The target was a plasmid stabilization system protein from Gammaproteobacteria.

Target sequence: MRGYRLSPQAEQTLEDVISWTIEHFGVGQAERYKDQLISRLAELAANEMPHGLTCSGLLAGQRDVVDLEYYREGRHYIIYRNTFDEILVLDFVHGSRDLKAILDELS

Starting minibinder sequence: MTIEEVLEAIRERAERYARETGDHQSLLLARFAERALERFREDGNAERAVERLRLKFAVFRSGLPAEIVGLFRELISLVKRA

Here is the predicted structure of the unmutated complex.
């Protein structure tokens, strides 16, 4: 079964998201949100519905970013490379951030 | 054991378990313990560093081996006595 991996940056971001959620909403909410994110990662890795979106549409097509996708889950975009064997999670980006600018930097 | 020694043991044991089993959450816990140890070495605030790790442990603890759970219990006990 296809799985996912987190990059070092994604690991750091996930730690920060969980810490922030604990601080503002408590451990129970943080556990639920962590489960929500991890379940979605497993679903994306299994290539099941729902599907992520390709970043080529967001970047206006000039930079063909084969296998770079994003999916909005809760308050964050999940940014990942969708390869034949796995998804590699590059980062989690808060929905208020400039997604296009961040994707330009990653590509 | 000191707080520093328990933190290092948690990091090492969680990383080893992750390597042996492929368990991704144990790998994340090892990284969290590593960061907690770094913060403790930088500012000496055992209660803050340990409390942040304990809270993350509560979020990620499902499926961890008894040895690692025992180390977290010892860590919590050490902080409460200090």
């Amino acid at each position: 079964m296809r799985g996912y991996r987190l990059s070092p940056q994604a690991e750091q971001t996930l730690e920060d998201v969980i810490s922030w959620t604990i601080e503002h909403f408590g451990v129970g909410q943080a556990e639920r949100y962590k489960d929500q994110l991890i379940s979605r990662l497993a679903e994306l890795a299994a290539n099941e519905m729902p599907h992520g979106l390709t970043c080529s549409g967001l970047l206006a097509g000039q930079r063909d970013v084969v296998d770079l996708e994003y999916y909005r889950e809760g308050r964050h975009y999940i940014i990942y490379r969708n390869t034949f064997d796995e998804i590699l999670v590059l980062d989690f980006v808060h929905g208020s951030r400039d997604l296009k600018a961040i994707l330009d930097e990653l590509s | 054991m000191t707080i520093e020694e328990v933190l290092e043991a948690i990091r090492e044991r969680a990383e080893r378990y992750a390597r042996e089993t492929g368990d991704h959450q144990s790998l994340l816990l090892a990284r969290f313990a590593e960061r907690a140890l770094e913060r403790f070495r930088e500012d000496g605030n055992a209660e803050r560093a340990v409390e942040r790790l304990r809270l993350k442990f509560a979020v990620f603890r499902s499926g961890l081996p008894a040895e690692i759970v025992g180390l977290f219990r010892e860590l919590i006990s050490l902080v409460k006595r200090a």

All structures and binding effects described here were inferred by computation, and none was observed experimentally.

The first variant carried K56T in helix 3 of the binder. The lysine had lain against target E15, forming a salt bridge with it, and had hydrogen-bonded to target S19. Taken on its own, K56T appeared to favor binding strongly in the prediction, and the variant became the running best. The threonine touched target E15 and I18, while binder R52 now met E15 and paired with target D16. Binder E51 came close to the like-charged target E23. A short, branched side chain probably suited the nonpolar surface at I18 and left room for the arginine to engage.

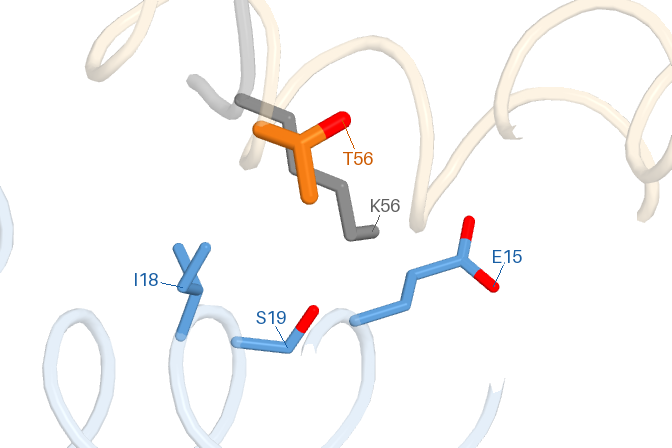
K56T beside target E15, I18 and S19, with the old side chain gray, the new one orange and target residues blue. In every panel, a dashed line is a polar contact in that particular model; the discussion ignores those that don't recur across predictions.

Next came V59A, also in helix 3, where valine nestled among target I18, I22, A30, E31 and K34. This swap was predicted to have a neutral influence on binding, and valine stayed. Alanine kept the contact with A30 and made a backbone hydrogen bond to K34. Elsewhere, binder Q25, L28 and S62 gained contacts with target D35, I38 and E31, respectively, which may have offset the lost bulk.

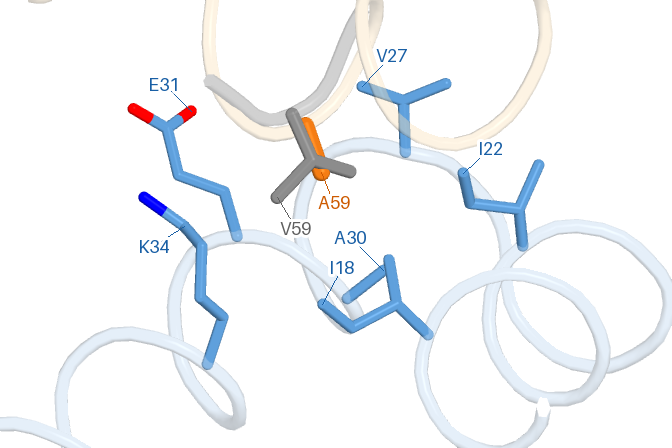
V59A with target I18, I22, V27, A30, E31 and K34.

L55M replaced a helix 3 leucine that rested on target S19 and I22. Relative to the running best, it did not appreciably alter the predicted association and was not kept. Methionine held both contacts and extended to target E23, which binder E51 no longer approached. One flexible hydrophobic side chain apparently served about as well as the other.

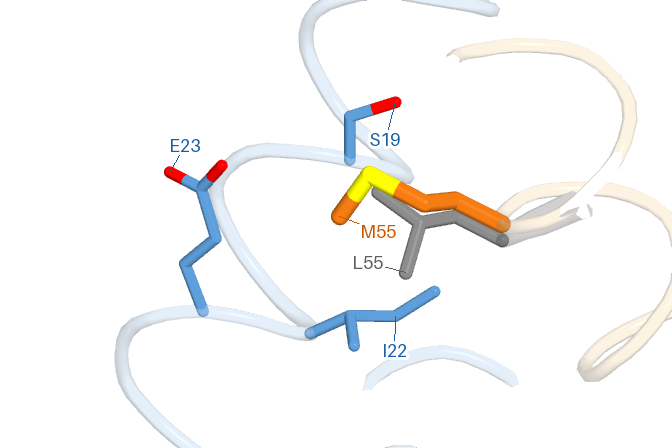
L55M with target S19, I22 and E23.

F60N changed a helix 3 phenylalanine that lay against target I18 and K34. The variant's predicted affinity was far lower than that of the running best, and it was discarded. The binder could no longer be placed reliably on the target. A small polar amide was probably a poor substitute for a broad ring beside an isoleucine and the hydrocarbon stem of a lysine.

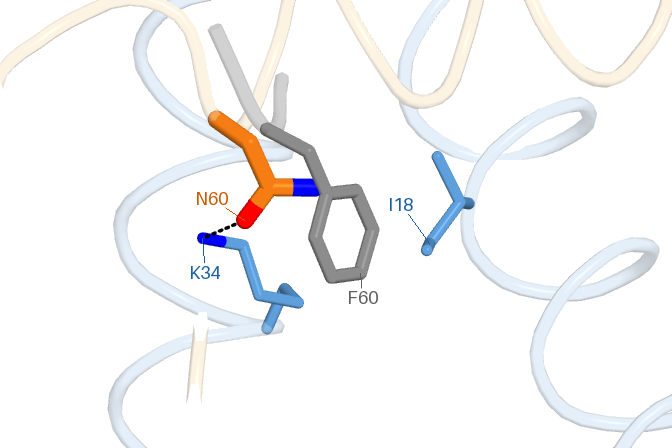
F60N with target I18 and K34.

In helix 2, R35G removed an arginine that formed a salt bridge with target E11, touched Q12 and hydrogen-bonded to the backbone of P8. By itself, the swap appeared to disfavor binding in the model, so arginine remained. Glycine made no lasting contact, and binder R39 lost its salt bridge to target E15. The acidic patch was thus left poorly complemented, and glycine may also have loosened the helix.

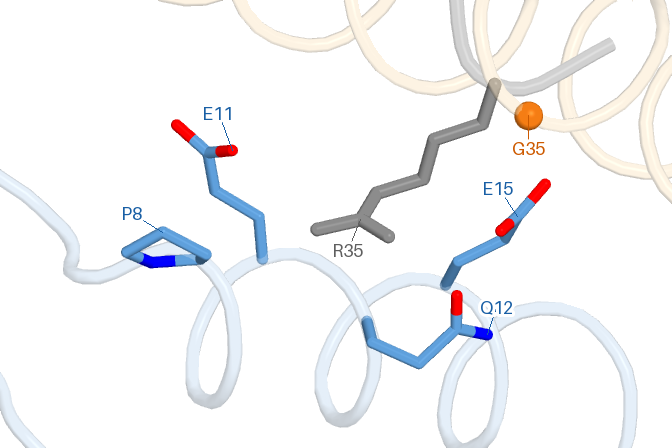
R35G with target P8, E11, Q12 and E15.

Q25H altered a helix 2 glutamine that touched and hydrogen-bonded to target K34. The swap was predicted to favor binding and joined K56T in the running best. Histidine kept the hydrogen bond and lay against target D35 and I38. Other contacts shifted, with binder F32 reaching target I18 as binder F60 left it, and binder T56 moving from target E15 to S19. The flat ring probably helped by combining hydrogen bonding with a surface suited to packing.

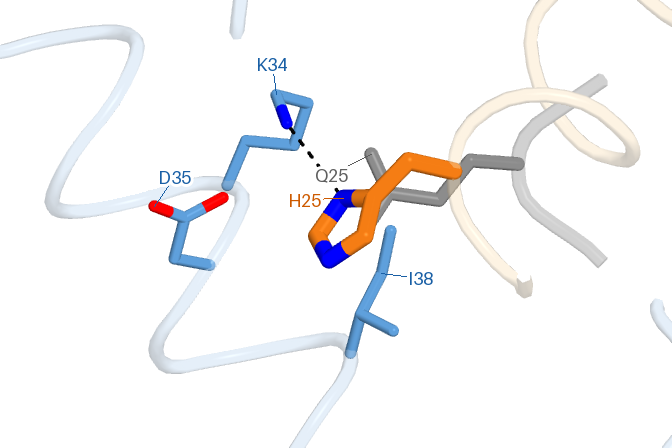
Q25H with target K34, D35 and I38.

L55I was tried where the leucine now touched target S19, I22 and E23. It left the modelled association essentially unchanged and was not adopted. Isoleucine retained S19 and I22 but missed E23, suggesting that this last contact contributed little.

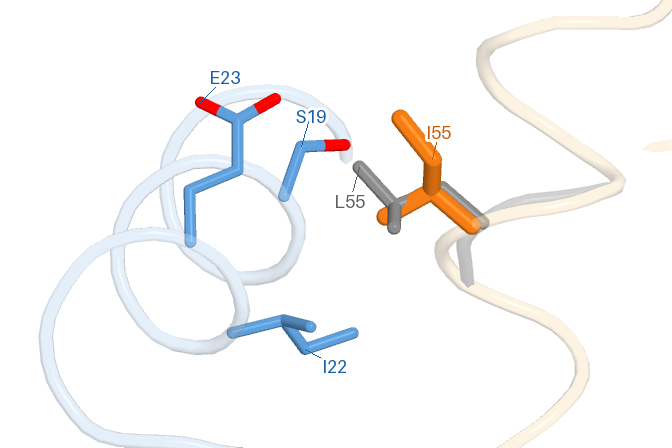
L55I with target S19, I22 and E23.

R52H replaced the helix 3 arginine that lay along target E15 and formed a salt bridge with D16. Predicted affinity fell far below that of the running best, and the variant was dropped. Histidine still touched E15, but the bridge disappeared, and binder L55 and T56 both lost contact with target S19, while L55 also left E23. The stiff ring may have disturbed the seating of this helix while offering nothing in exchange for the charge pair.

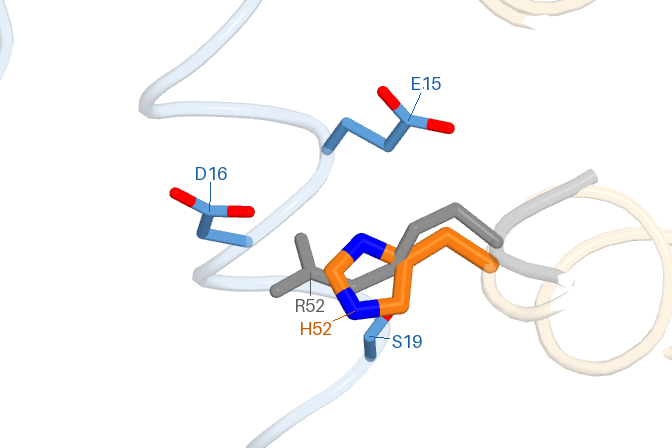
R52H with target E15, D16 and S19.

V59A was then tested alongside H25. The valine touched target I18, I22, A30, E31 and K34, with a backbone hydrogen bond to K34. The swap appeared binding-neutral in the calculation and was set aside. Alanine reached only A30 and E31, but binder F60 regained target I18, perhaps covering some of the surface that valine had vacated.

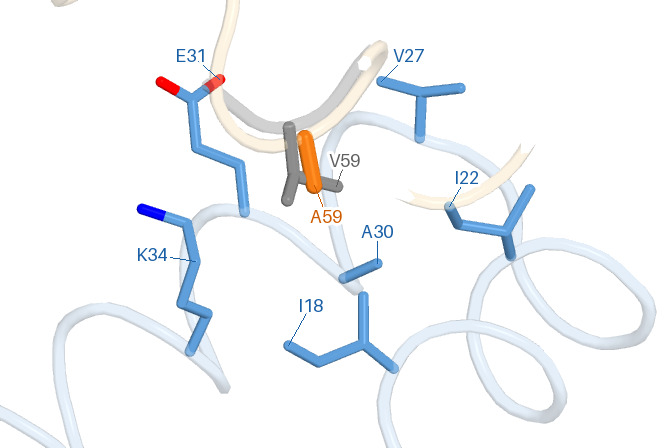
V59A with target I18, I22, V27, A30, E31 and K34.

S62K exchanged a helix 3 serine that hydrogen-bonded to target E31. Its predicted influence on binding was neutral, and serine was retained. Lysine formed a salt bridge with the same glutamate. Such a pair may gain little over a hydrogen bond, since both charges must shed water and the long side chain must give up mobility.

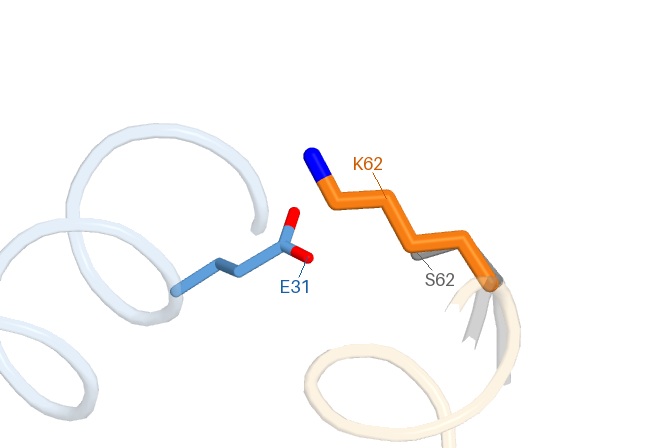
S62K with target E31.

The next variant combined F32W/R35L/L53P. In helix 2, F32 had contacted target E15 and I18, and R35 had touched E11 and Q12 while hydrogen-bonding to the P8 backbone. In helix 3, L53 had only grazed E15. Together, the swaps greatly weakened the predicted association and were rejected. No dependable bound arrangement emerged. A bulkier ring, a lost positive charge and a helix-breaking proline were all plausible causes, but their effects could not be separated.

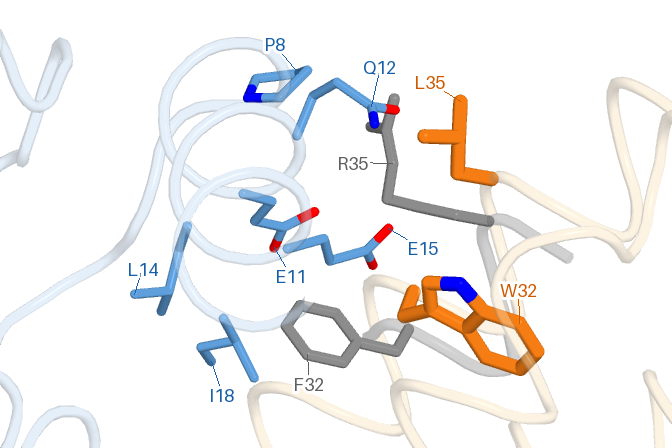
R35L and F32W with target P8, E11, Q12, L14, E15 and I18.

L55M was tried on the current running best, whose leucine touched target S19, I22 and E23. Predicted affinity seemed about the same, so leucine stayed. Methionine touched the same residues, again suggesting that the exact shape of this hydrophobic side chain mattered little.

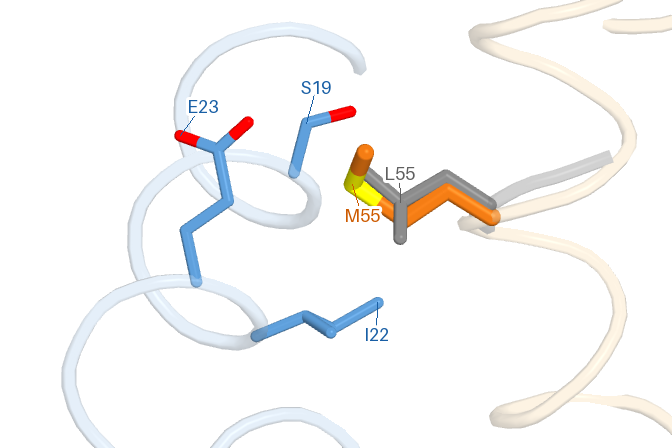
L55M with target S19, I22 and E23.

F32M/R39I/L55R spanned helices 2 and 3. Binder F32 had lain against target E15 and I18, R39 had formed a salt bridge with E15, and L55 had covered S19, I22 and E23. As a set, the swaps appeared to disfavor binding strongly in the prediction and were not carried forward. The model gave no trustworthy placement of the binder. Losing an aromatic ring, removing a charge pair or bringing a charge beside target I22 could each have contributed.

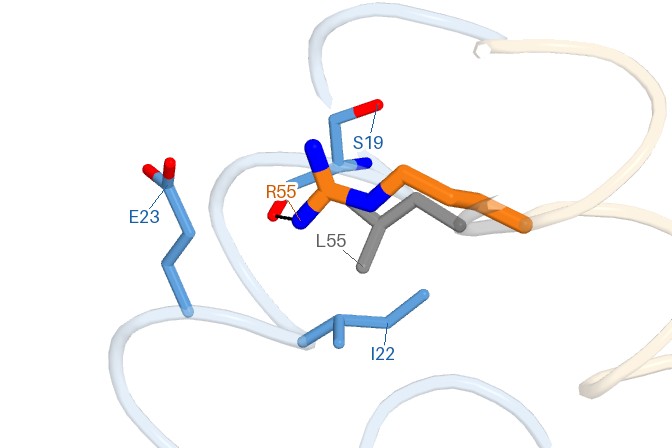
L55R with target S19, I22 and E23.

A18S lay in helix 1, where the alanine had no consistent contact with the target. It was predicted to have a neutral influence on binding and was not retained. Serine also stayed clear of the target, which probably explained why the added hydroxyl made so little difference.

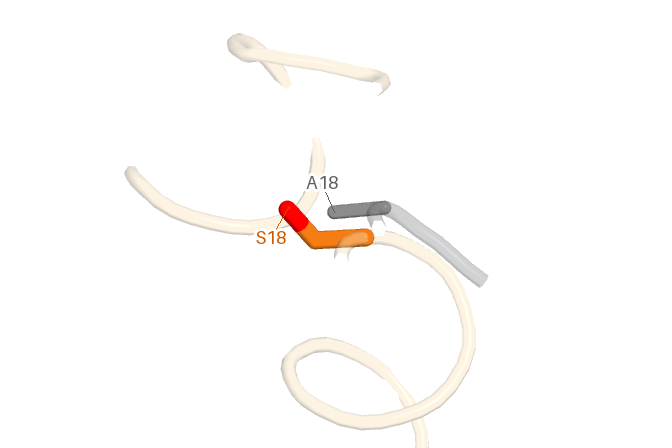
A18S, with no target residue near enough to be drawn.

R31A shortened a helix 2 arginine that leaned on target E11. Relative to the running best, the computed association was about unchanged, and arginine was kept. Alanine still touched E11, although binder R35 lost its hydrogen bond to the target P8 backbone. Neither that bond nor the charge at position 31 seemed essential.

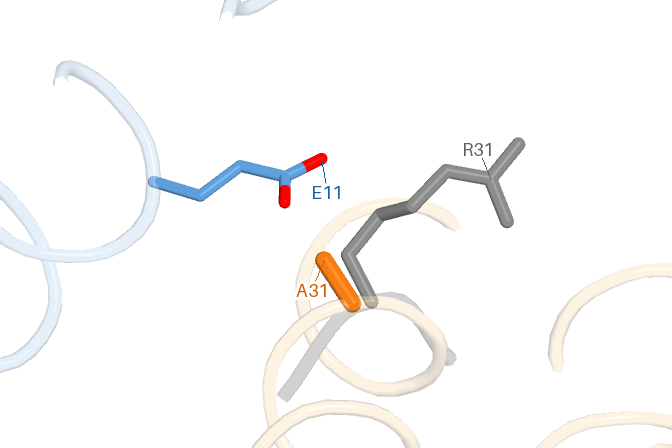
R31A with target E11.

R11G/E51R/R52G followed. Binder R11 in helix 1 and E51 in helix 3 had no persistent target contacts, whereas R52 touched target E15 and paired with D16. This variant's predicted affinity was higher, and all three swaps entered the running best. R51 formed a salt bridge with target E23, G52 only brushed E15 and S19, and G11 remained out of contact. The binder's L53 backbone now hydrogen-bonded to target E15, and binder R39 to Q12, although binder R35 and L55 lost some contacts.

The charge reversal near E23 may have helped, and glycine may have let the backbone approach E15 as histidine had not. No swap could be credited individually, but the bridge to target D16 was evidently dispensable in this combination.

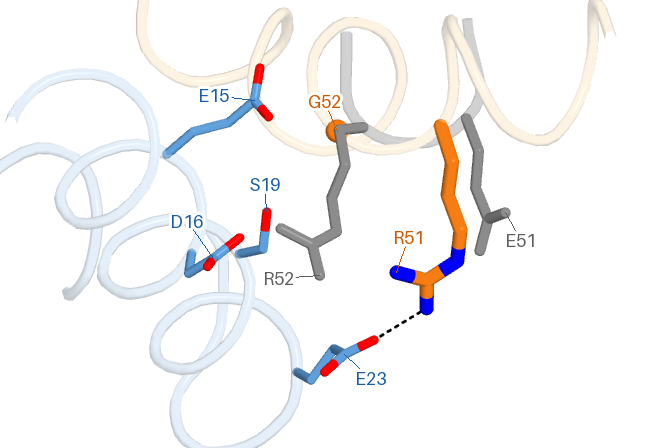
R52G and E51R with target E15, D16, S19 and E23.

In this new background, V59A was applied to a valine that still touched target I18, I22, A30, E31 and K34 and bonded to K34 through its backbone. The swap appeared neutral for predicted binding and was left out. Alanine contacted A30 and E31, and binder F60 again picked up target I18, while binder L28 and R35 lost packing against target I38 and E11. The interface seemed able to adjust around the smaller residue.

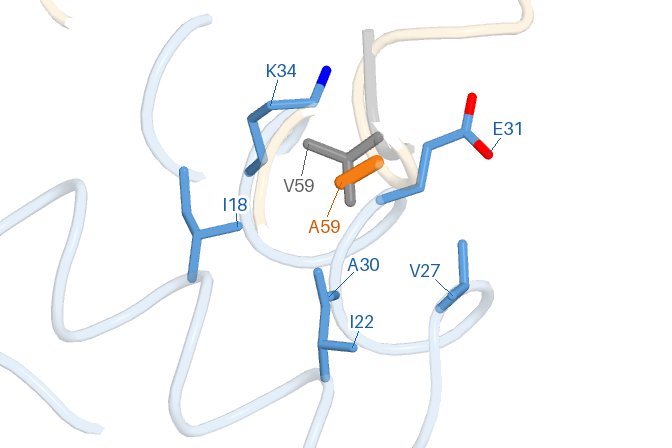
V59A with target I18, I22, V27, A30, E31 and K34.

F60M replaced the phenylalanine, which by then rested against target K34. The swap was predicted to disfavor binding heavily, and phenylalanine remained. Methionine still touched K34, but binder T56 lost target S19, binder A58 lost target V27, and binder V59 lost its backbone hydrogen bond to K34. Together with the asparagine result, this suggested that hydrophobicity alone was insufficient and that the rigid ring helped seat helix 3.

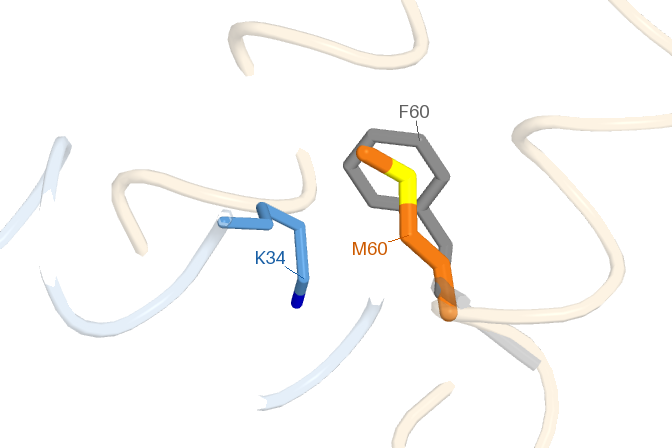
F60M with target K34.

H25Q changed the histidine that hydrogen-bonded to target K34 and lay against D35 and I38. Relative to the running best, it weakened the predicted association and was not kept. Glutamine preserved the hydrogen bond and touched K34 and I38, but not D35. Binder H24, F32 and R35 each lost some packing, whereas L28, L55 and F60 gained some. The reversal agreed with the earlier Q25H result, suggesting that the ring fitted this site better than the flexible amide.

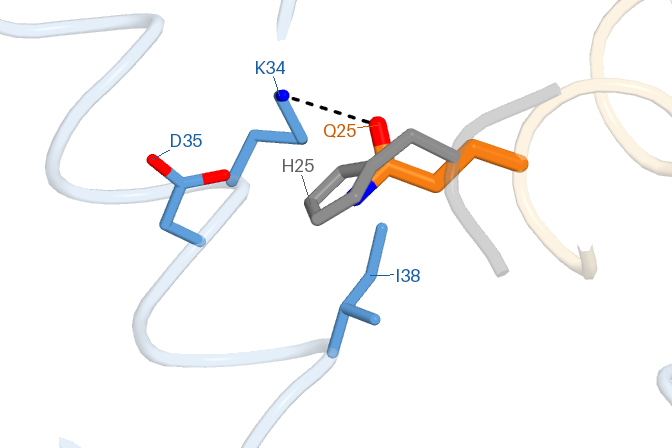
H25Q with target K34, D35 and I38.

The best design overall carried R11G/Q25H/E51R/R52G/K56T. It was predicted to bind far better than the starting design, with a confidently modelled interface.

Final sequence: MTIEEVLEAIGERAERYARETGDHHSLLLARFAERALERFREDGNAERAVRGLRLTFAVFRSGLPAEIVGLFRELISLVKRA

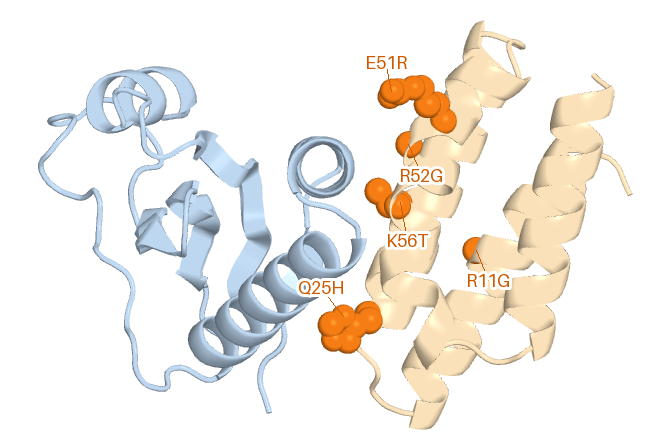
The final complex, with the target pale blue, the binder pale orange and side chains that differ from the start shown as orange spheres.

For this target, the predictions favored a binder whose helices 2 and 3 covered the nonpolar surface around target L14, I18, I22 and I38. The clearest preferences were threonine over lysine at binder position 56, histidine over glutamine at 25, and phenylalanine at 60. Binder H24, L28 and F32 added packing, although none was varied alone.

Positive side chains complemented the target's acidic residues, with binder R35 facing E11, R39 facing E15 and R51 facing E23. Only R35 was tested by itself, and the benefit of R51 and G52 was seen only in combination with G11. Binder position 55 accepted leucine, isoleucine or methionine, and 59 accepted valine or alanine, while the swaps at 18, 31 and 62 made little difference.

The predictions argued against asparagine or methionine at binder position 60, glycine at 35, histidine at 52, and the combinations F32W/R35L/L53P and F32M/R39I/L55R. They favored side chains that kept both helices well seated, and an added salt bridge did not by itself guarantee a gain.